A leucine in a loop of ThiS, a bacterial sulfur carrier protein, offers a greasy side chain at a site that also includes two strand arginines and a helix aspartate. That site is the target, and the binder is a nanobody.

Target sequence: MQIVVNGREMTVAAGATLRQVLDDLGLGEAPVVAEVDGEIIPREQWGGFVLQPQGRVEVVRFVGGG

Starting binder: QVQLQESGGGLVQAGGSLRLSCAASGTSVRDSLLGWYRQAPGKERELVASINIIDFENYADSVKGRFTISRDNAKNTVYLQMNSLKPEDTAVYYCAVKDVKNLIRRGGFDYWGQGTQVTVSS

A model of the two together, with the target as the first chain:
């Protein structure tokens, strides 16, 4: 199935979870916020969050305060 | 076809520095998970450093603070700056690339270079 991550179209296995995709991108342990279709998904929910075809994922890293 | 060409290895005294380069063709460094691995004789290949599509870097504990991974998207090249080298860093170093546009094959890297030897003398 196709999803979009930070504007990049990606092919993933059907039934892939947000945790699986982020781990495959090297982001699973990174200090990041993940948003799917406009909703922030807490890190503890990534493993249970099954992505849908054409799901839109935005991942942003935390930056220090200023 | 994807080709990865490492360079910059060699013999260096302990405490010295080397900069490894990996020039890529047939794939985009900008749109890839990038890694440097090493393998010493009689040991398993180990991840040394990686950098992802949002520039988050990961390092093996044994090299943290001494090695820096970076990339130059315009030159389609990934680098490993190795400082404060130790004899234990002696290994063949490989660059590796995972194209993030196809994640059907879970885990691992899709393409590997042929390796460059780094030898650190005491």
């Amino acid at each position: 199935m196709q999803i979009v991550v930070n504007g990049r179209e990606m092919t993933v296995a059907a039934g892939a979870t947000l945790r699986q995709v982020l781990d495959d991108l090297g982001l699973g342990e990174a200090p990041v916020v993940a948003e799917v279709d406009g909703e922030i998904i807490p890190r503890e929910q990534w493993g249970g969050f099954v992505l849908q075809p054409q799901g839109r994922v935005e991942v942003v890293r935390f930056v220090g305060g200023g | 076809q994807v080709q990865l060409q490492e360079s910059g290895g060699g013999l260096v005294q302990a405490g010295g520095s080397l900069r490894l380069s990996c020039a890529a063709s047939g794939t985009s460094v900008r749109d890839s998970l990038l890694g440097w691995y090493r393998q010493a004789p009689g040991k398993e290949r180990e991840l040394v450093a990686s950098i992802n599509i949002i520039d988050f870097e990961n390092y093996a504990d044994s090299v943290k603070g001494r090695f820096t991974i970076s990339r130059d998207n315009a030159k389609n090249t990934v680098y490993l700056q190795m400082n404060s080298l130790k004899p234990e860093d002696t290994a063949v170093y490989y660059c590796a690339v995972k194209d993030v546009k196809n994640l059907i094959r879970r885990g691992g890297f899709d393409y590997w270079g042929q390796g460059t030897q780094v030898t650190v003398s005491s």

All structures and binding outcomes here are computed, not measured. Numbering is sequential along each chain, with no antibody scheme.

Initially, the binder's CDR1 loop meets target Arg8, CDR2 covers target Leu27 and Arg61, and CDR3 spans target Thr11 and Asp24. Each candidate alters the incumbent, the best design so far.

## Candidate 1

Problem: Binder Asp55 makes a backbone hydrogen bond to target Arg61. Binder Leu103 pairs backbones with target Thr11 and touches Val12, Asp24 and Leu25. Does D55E+L103S weaken predicted binding?

Solution: No, it looks unaffected, and the incumbent stays. Both positions lose nearly all contact, but new binder hydrogen bonds to target Arg8 and Leu25 may compensate.

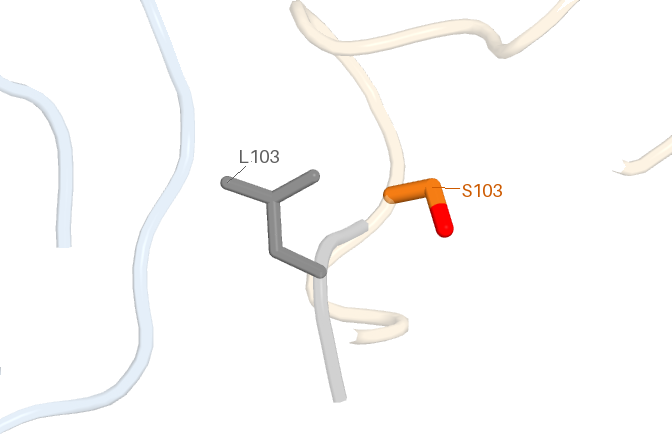
L103S, with the old binder overlaid on the new pose, has the old side chain gray and the new orange; target residues, blue elsewhere, are too distant to draw. Throughout, dashed lines are the polar contacts of just the one model drawn; the text counts only contacts that most of the models share.

## Candidate 2

Problem: Binder Asn52 hydrogen-bonds to the backbone of target Gly26 and touches Leu27, while binder Lys101 pairs backbones with target Thr11. What's the predicted binding outcome of N52A+K101R?

Solution: An improvement, so both changes carry forward. Ala52 gives up the hydrogen bond but keeps target Leu27, which binder Phe56 now reaches too. Arg101 preserves the pairing. Better nonpolar packing may help, though neither change is isolated.

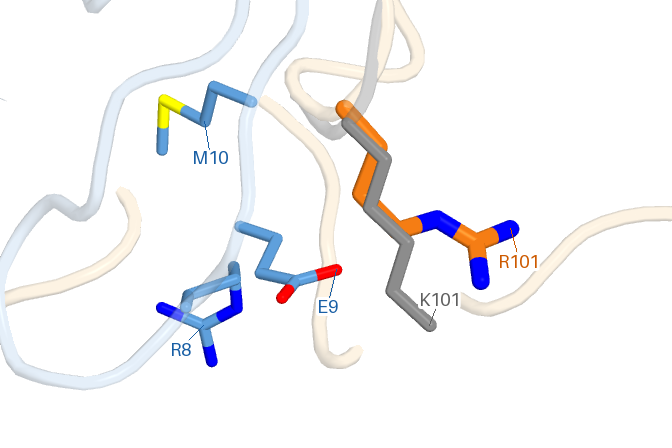
K101R is shown with target Arg8, Glu9 and Met10.

## Candidate 3

Problem: Binder Phe56 rests against target Leu27, Ala30 and Pro31, and binder Asn102 grazes target Thr11. Is F56Y+N102S predicted to bind worse than the incumbent?

Solution: No, they're comparable, and neither change is kept. Both positions retain their contacts, suggesting room for tyrosine's hydroxyl. A new salt bridge from binder Lys98 to target Asp24 brings no evident gain.

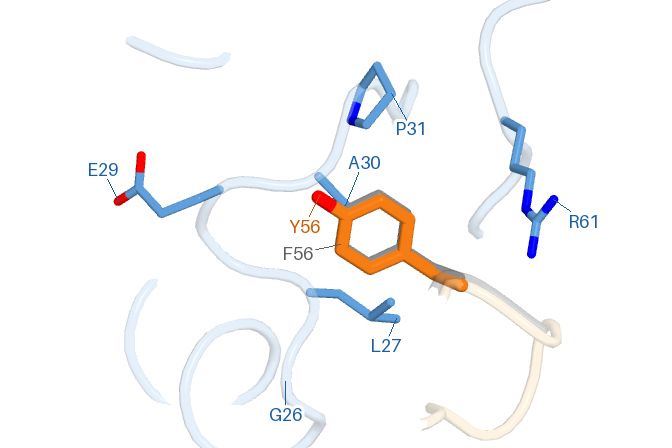
F56Y is shown with target Leu27, Ala30 and Pro31.

## Candidate 4

Problem: Binder Ile54 leans on target Leu27, and binder Asn102 skims target Thr11. Does I54V+N102S weaken modelled binding?

Solution: Yes, it does. Val54 touches target Arg61 instead, binder Ile53 picks up target Leu27, and Ser102 stays peripheral. Since N102S was tolerated alongside F56Y, repacking around the shorter valine is the likelier cause in this setting.

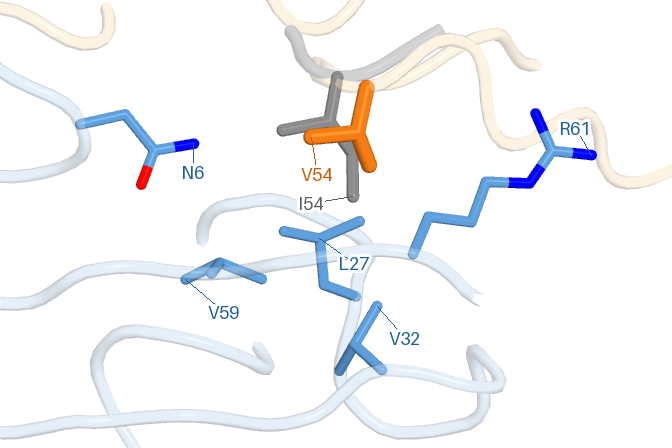
I54V appears with target Leu27, Val32, Val59 and Arg61.

## Candidate 5

Problem: Binder Ala52 and Phe56 share target Leu27, with Phe56 also covering target Ala30 and Pro31. What's the expected binding outcome of A52N+F56Y?

Solution: No meaningful shift, so the incumbent stays. Asn52 regains its hydrogen bond to target Gly26, while Tyr56 loses target Leu27. The two effects may cancel.

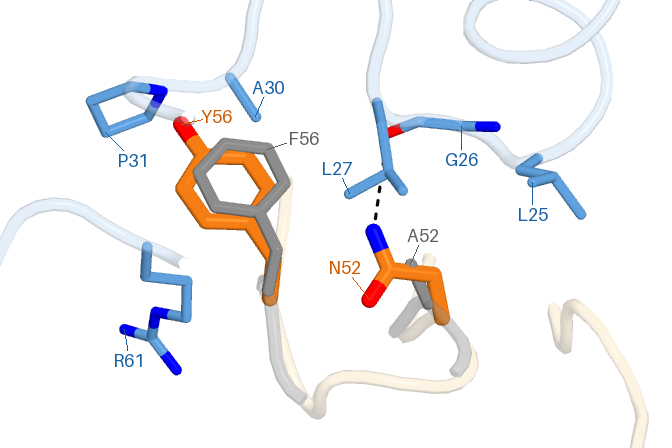
A52N+F56Y appears with target Gly26, Leu27, Ala30 and Pro31.

## Candidate 6

Problem: Binder Asp31 forms a salt bridge with target Arg8. Binder Leu103 touches target Val12, Asp24 and Leu25, and binder Ile104 touches target Thr11 and Val12. Is D31E+L103I+I104V predicted to bind worse than the incumbent?

Solution: Yes, worse. Glu31 and Val104 keep those partners, but Ile103 trades target Leu25 for Val21. Branching nearer the backbone may fit the helix poorly, though any of the three changes could be responsible.

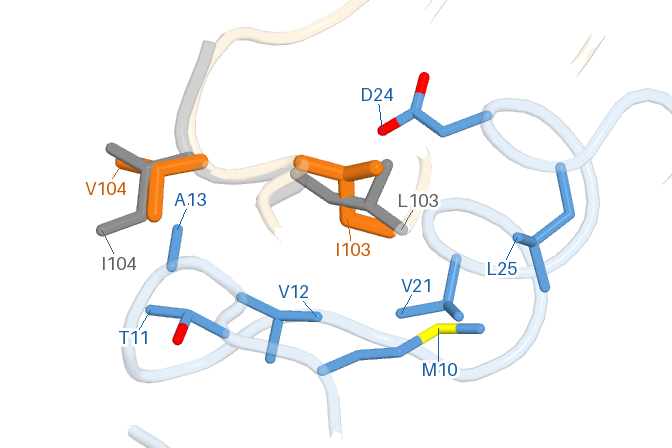
L103I+I104V is drawn with target Thr11, Val12, Val21 and Leu25.

## Candidate 7

Problem: Binder Leu33 lies against target Leu25 and Gly26, binder Phe56 against target Leu27, Ala30 and Pro31, and binder Ile104 against target Thr11 and Val12. What's the computed binding outcome of L33Y+F56Y+I104L?

Solution: An improvement, and all three changes carry forward. Their partners are the same, so contacts don't explain it. F56Y brought no gain in earlier combinations, which points tentatively to Tyr33 or Leu104.

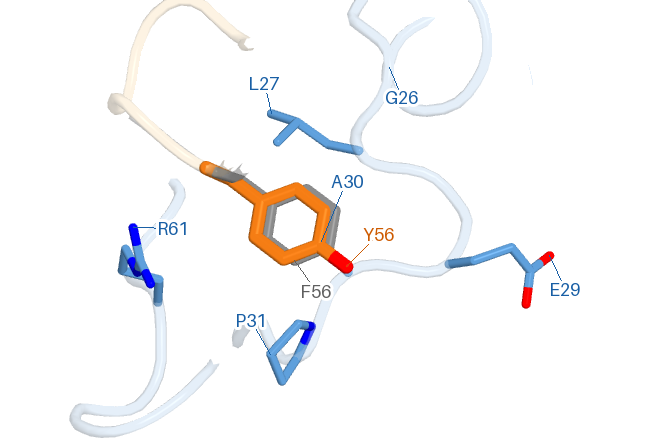
F56Y is drawn with target Leu27, Ala30 and Pro31.

## Candidate 8

Problem: Binder Tyr33 covers target Leu25 and Gly26. Binder Leu103 pairs with target Thr11 and touches Val12, Asp24 and Leu25. Does Y33S+L103S weaken predicted binding?

Solution: Yes, greatly, and no reliable bound arrangement emerges. Two small polar serines probably strip too much packing from target Leu25. L103S was tolerated in candidate 1, so losing the ring, or both side chains together, is the likelier trouble.

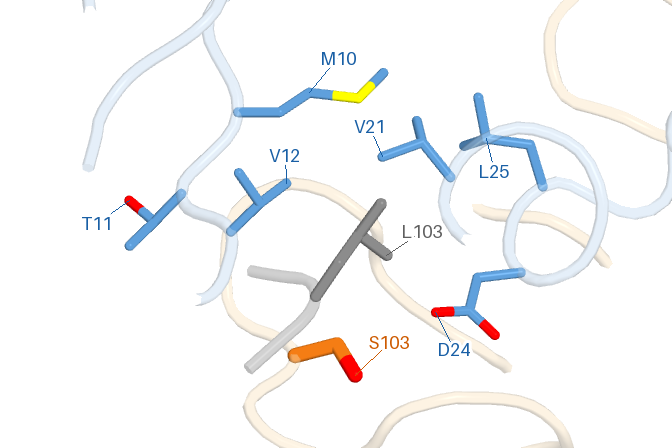
L103S is overlaid on the earlier pose, with target Val12, Asp24 and Leu25.

## Candidate 9

Problem: Binder Arg101 and Leu103 both pair backbones with target Thr11. The former also touches target Arg8, the latter target Val12, Asp24 and Leu25. Is R101A+L103I expected to bind worse than the incumbent?

Solution: Yes, worse. The pairing survives, but Ala101 loses target Arg8 and Ile103 loses target Val12. Side-chain packing seems to matter beyond the backbone bonds, though the two losses can't be separated.

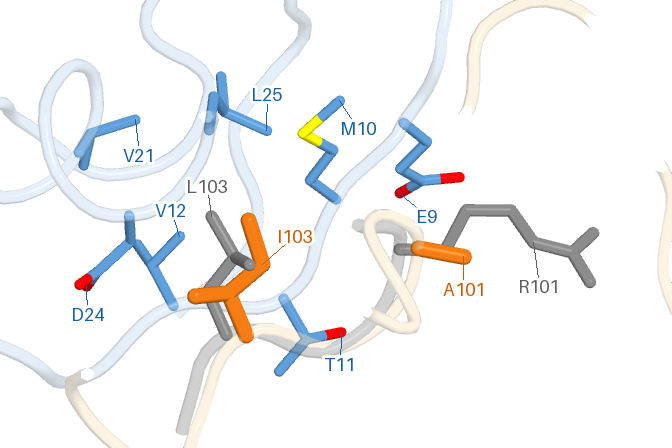
R101A+L103I is shown with target Met10, Thr11, Val12 and Leu25.

## Candidate 10

Problem: Binder Ile54 contacts target Leu27, and binder Val100 contacts target Met10 and Leu25. What's the modelled binding outcome of I54V+V100M?

Solution: An improvement, giving a new incumbent. Val54 meets target Arg61 through packing and a backbone hydrogen bond, and Met100 spans target Arg8 and Leu25. Binder Asp31 swaps its salt bridge with target Arg8 for a backbone hydrogen bond. Because I54V fared worse alongside N102S, the long, flexible methionine may supply the gain, alone or with valine.

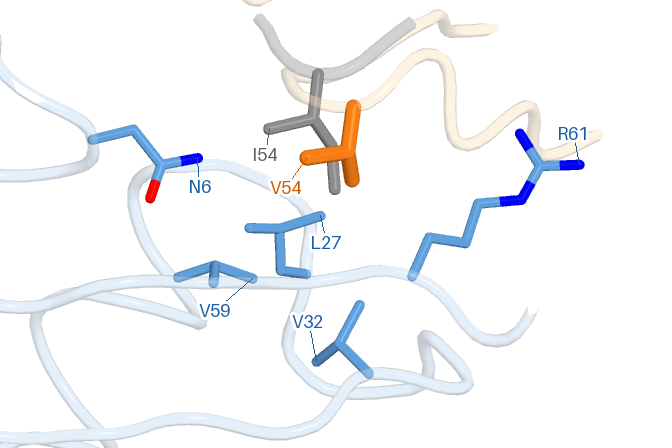
I54V is shown with target Leu27, Val59 and Arg61.

## Candidate 11

Problem: Binder Glu57 has no consistent partner, and binder Asn102 only brushes target Thr11. Does E57Q+N102S weaken computed binding?

Solution: No, it looks unaffected, and the incumbent stands. Gln57 and Ser102 remain on the margins, which probably explains the tolerance, although binder Leu103 adds contact with target Val21 and Asp24.

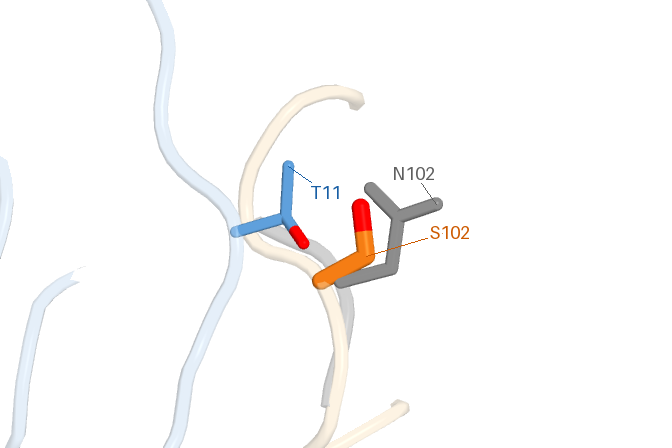
N102S appears with target Thr11.

## Candidate 12

Problem: Binder Tyr33 now covers target Asp24, Leu25 and Gly26, while binder Tyr56 covers target Leu27, Ala30 and Pro31. Is Y33L+Y56M predicted to bind worse than the incumbent?

Solution: Yes, far worse. Met56 adds target Val32 and Arg61, but Leu33 keeps only target Gly26, and binder Gly107 loses its hydrogen bond to target Asp24. Extra reach apparently cannot make up for removing both flat rings.

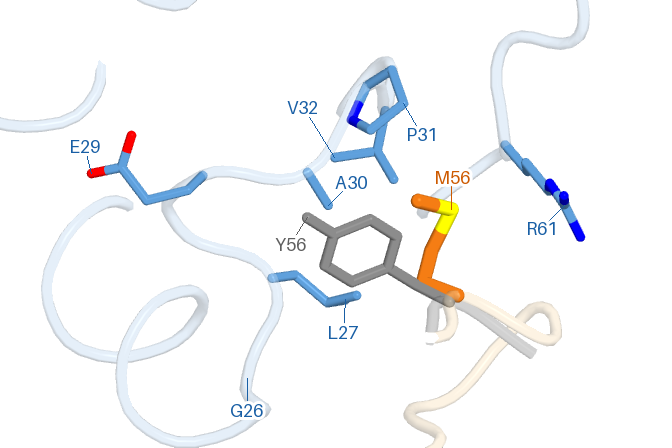
Y56M appears with target Leu27, Pro31, Val32 and Arg61.

## Candidate 13

Problem: Binder Asp55 makes a backbone hydrogen bond to target Arg61, binder Tyr56 sits on the target's Leu27 loop, and binder Met100 spans target Arg8 and Leu25. What's the expected binding outcome of D55P+Y56K+M100F?

Solution: A large reduction, with no trustworthy structure to inspect. Each change is suspect: proline removes a backbone hydrogen-bond donor, lysine brings charge to a nonpolar patch, and phenylalanine is bulkier and stiffer than methionine.

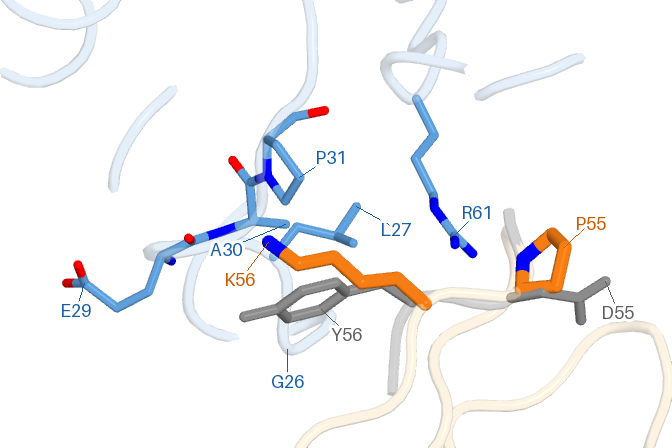
D55P+Y56K is overlaid on the earlier pose, with target Leu27, Pro31 and Arg61.

## Candidate 14

Problem: Binder Tyr33 lies across target Asp24, Leu25 and Gly26, and binder Asn102 grazes target Thr11. Does Y33M+N102D weaken modelled binding?

Solution: Yes, sharply. Met33 hardly reaches those residues, and Asp102 stays marginal. Target Arg8 loses its backbone hydrogen bonds with binder Arg30 and Asp31 and its contact with binder Met100, though the salt bridge returns. Losing the ring is the likelier cause, but the added negative charge may contribute.

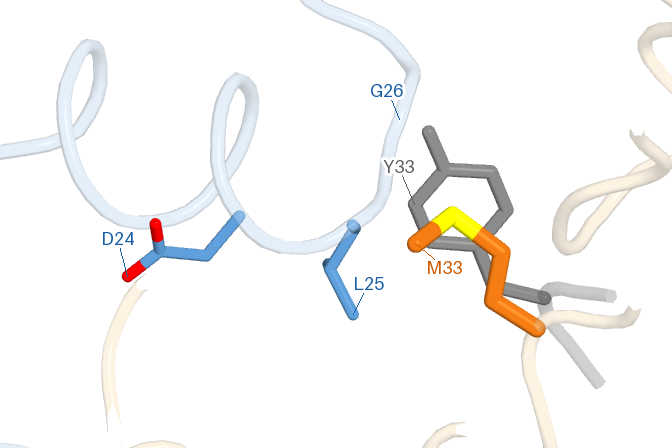
Y33M is drawn with target Asp24, Leu25 and Gly26.

## Candidate 15

Problem: Binder Ala52 nestles against target Gly26 and Leu27, while binder Lys98 just reaches target Asp24. Is A52S+K98N predicted to bind worse than the incumbent?

Solution: Yes, far worse, and the binder can't be placed with confidence. Polarity alone is a weak explanation, since Asn52 was tolerated earlier. Serine may not suit the current packing, or Lys98 may matter for its charge or for shaping CDR3.

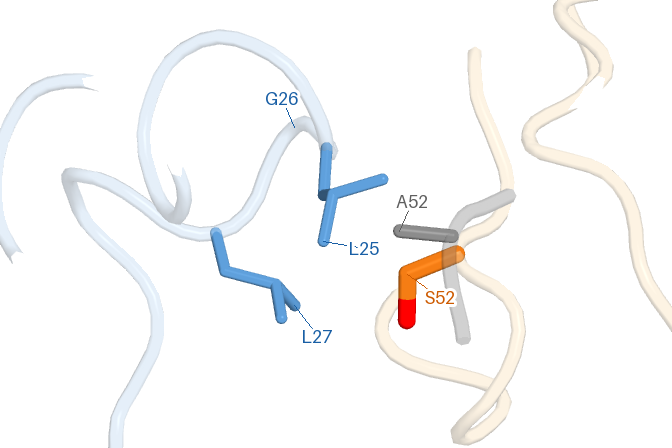
A52S is overlaid on the earlier pose, with target Leu25, Gly26 and Leu27.

## Candidate 16

Problem: Binder Tyr56 touches target Leu27, Ala30 and Pro31, and binder Met100 touches target Arg8 and Leu25. What's the computed binding outcome of Y56F+M100V?

Solution: A large reduction. Phe56 keeps the same partners, whereas Val100 trades target Arg8 for Met10, and binder Tyr33 loses target Asp24. As in candidate 4, binder Val54 fares poorly alongside Val100, suggesting that methionine's reach matters, though the lost hydroxyl may too.

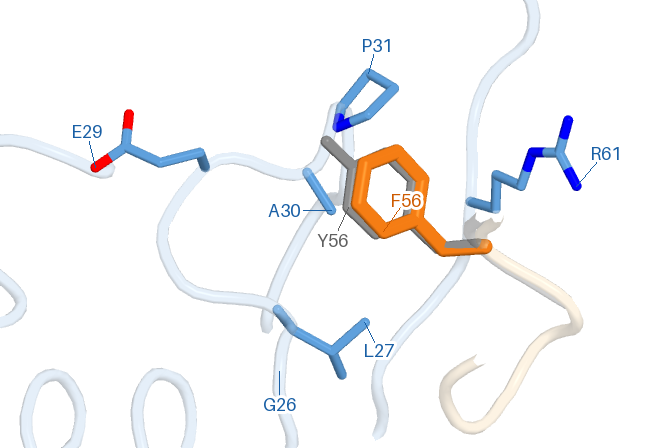
Y56F is drawn with target Leu27, Ala30 and Pro31.

## What the target wants

Candidate 10 is the best design overall, carrying L33Y+N52A+I54V+F56Y+V100M+K101R+I104L. It is predicted to bind far better than the start, with moderate confidence in its interface.

Final binder: QVQLQESGGGLVQAGGSLRLSCAASGTSVRDSYLGWYRQAPGKERELVASIAIVDYENYADSVKGRFTISRDNAKNTVYLQMNSLKPEDTAVYYCAVKDMRNLLRRGGFDYWGQGTQVTVSS

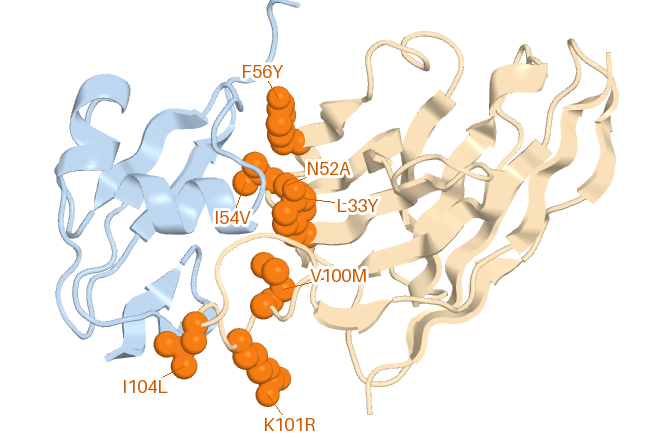
The final complex has the target pale blue, the binder pale orange and the changed side chains as orange spheres.

The predictions favor nonpolar coverage of target Leu25 and Leu27. On the binder, that means tyrosine at 33, an aromatic ring at 56, flexible methionine at 100 alongside valine at 54, and compact alanine at 52. Leucines at binder 103 and 104 cover target Val12, and a long side chain seems preferable at binder 101.

Polar contacts frame this packing. Backbone hydrogen bonds link binder Arg30 and Asp31 to target Arg8, binder Val54 and Asp55 to target Arg61, and binder Arg101 and Leu103 to target Thr11. Target Asp24 takes a salt bridge from binder Arg106 and a hydrogen bond from binder Gly107.

Binder positions 57 and 102 appear to tolerate neutral polar replacements. The predictions disfavor variants that remove Tyr33 or Met100, place isoleucine at 103, drop the ring at 56, or combine Ser52 with Asn98. Every change came with others, so each single-position preference remains an inference.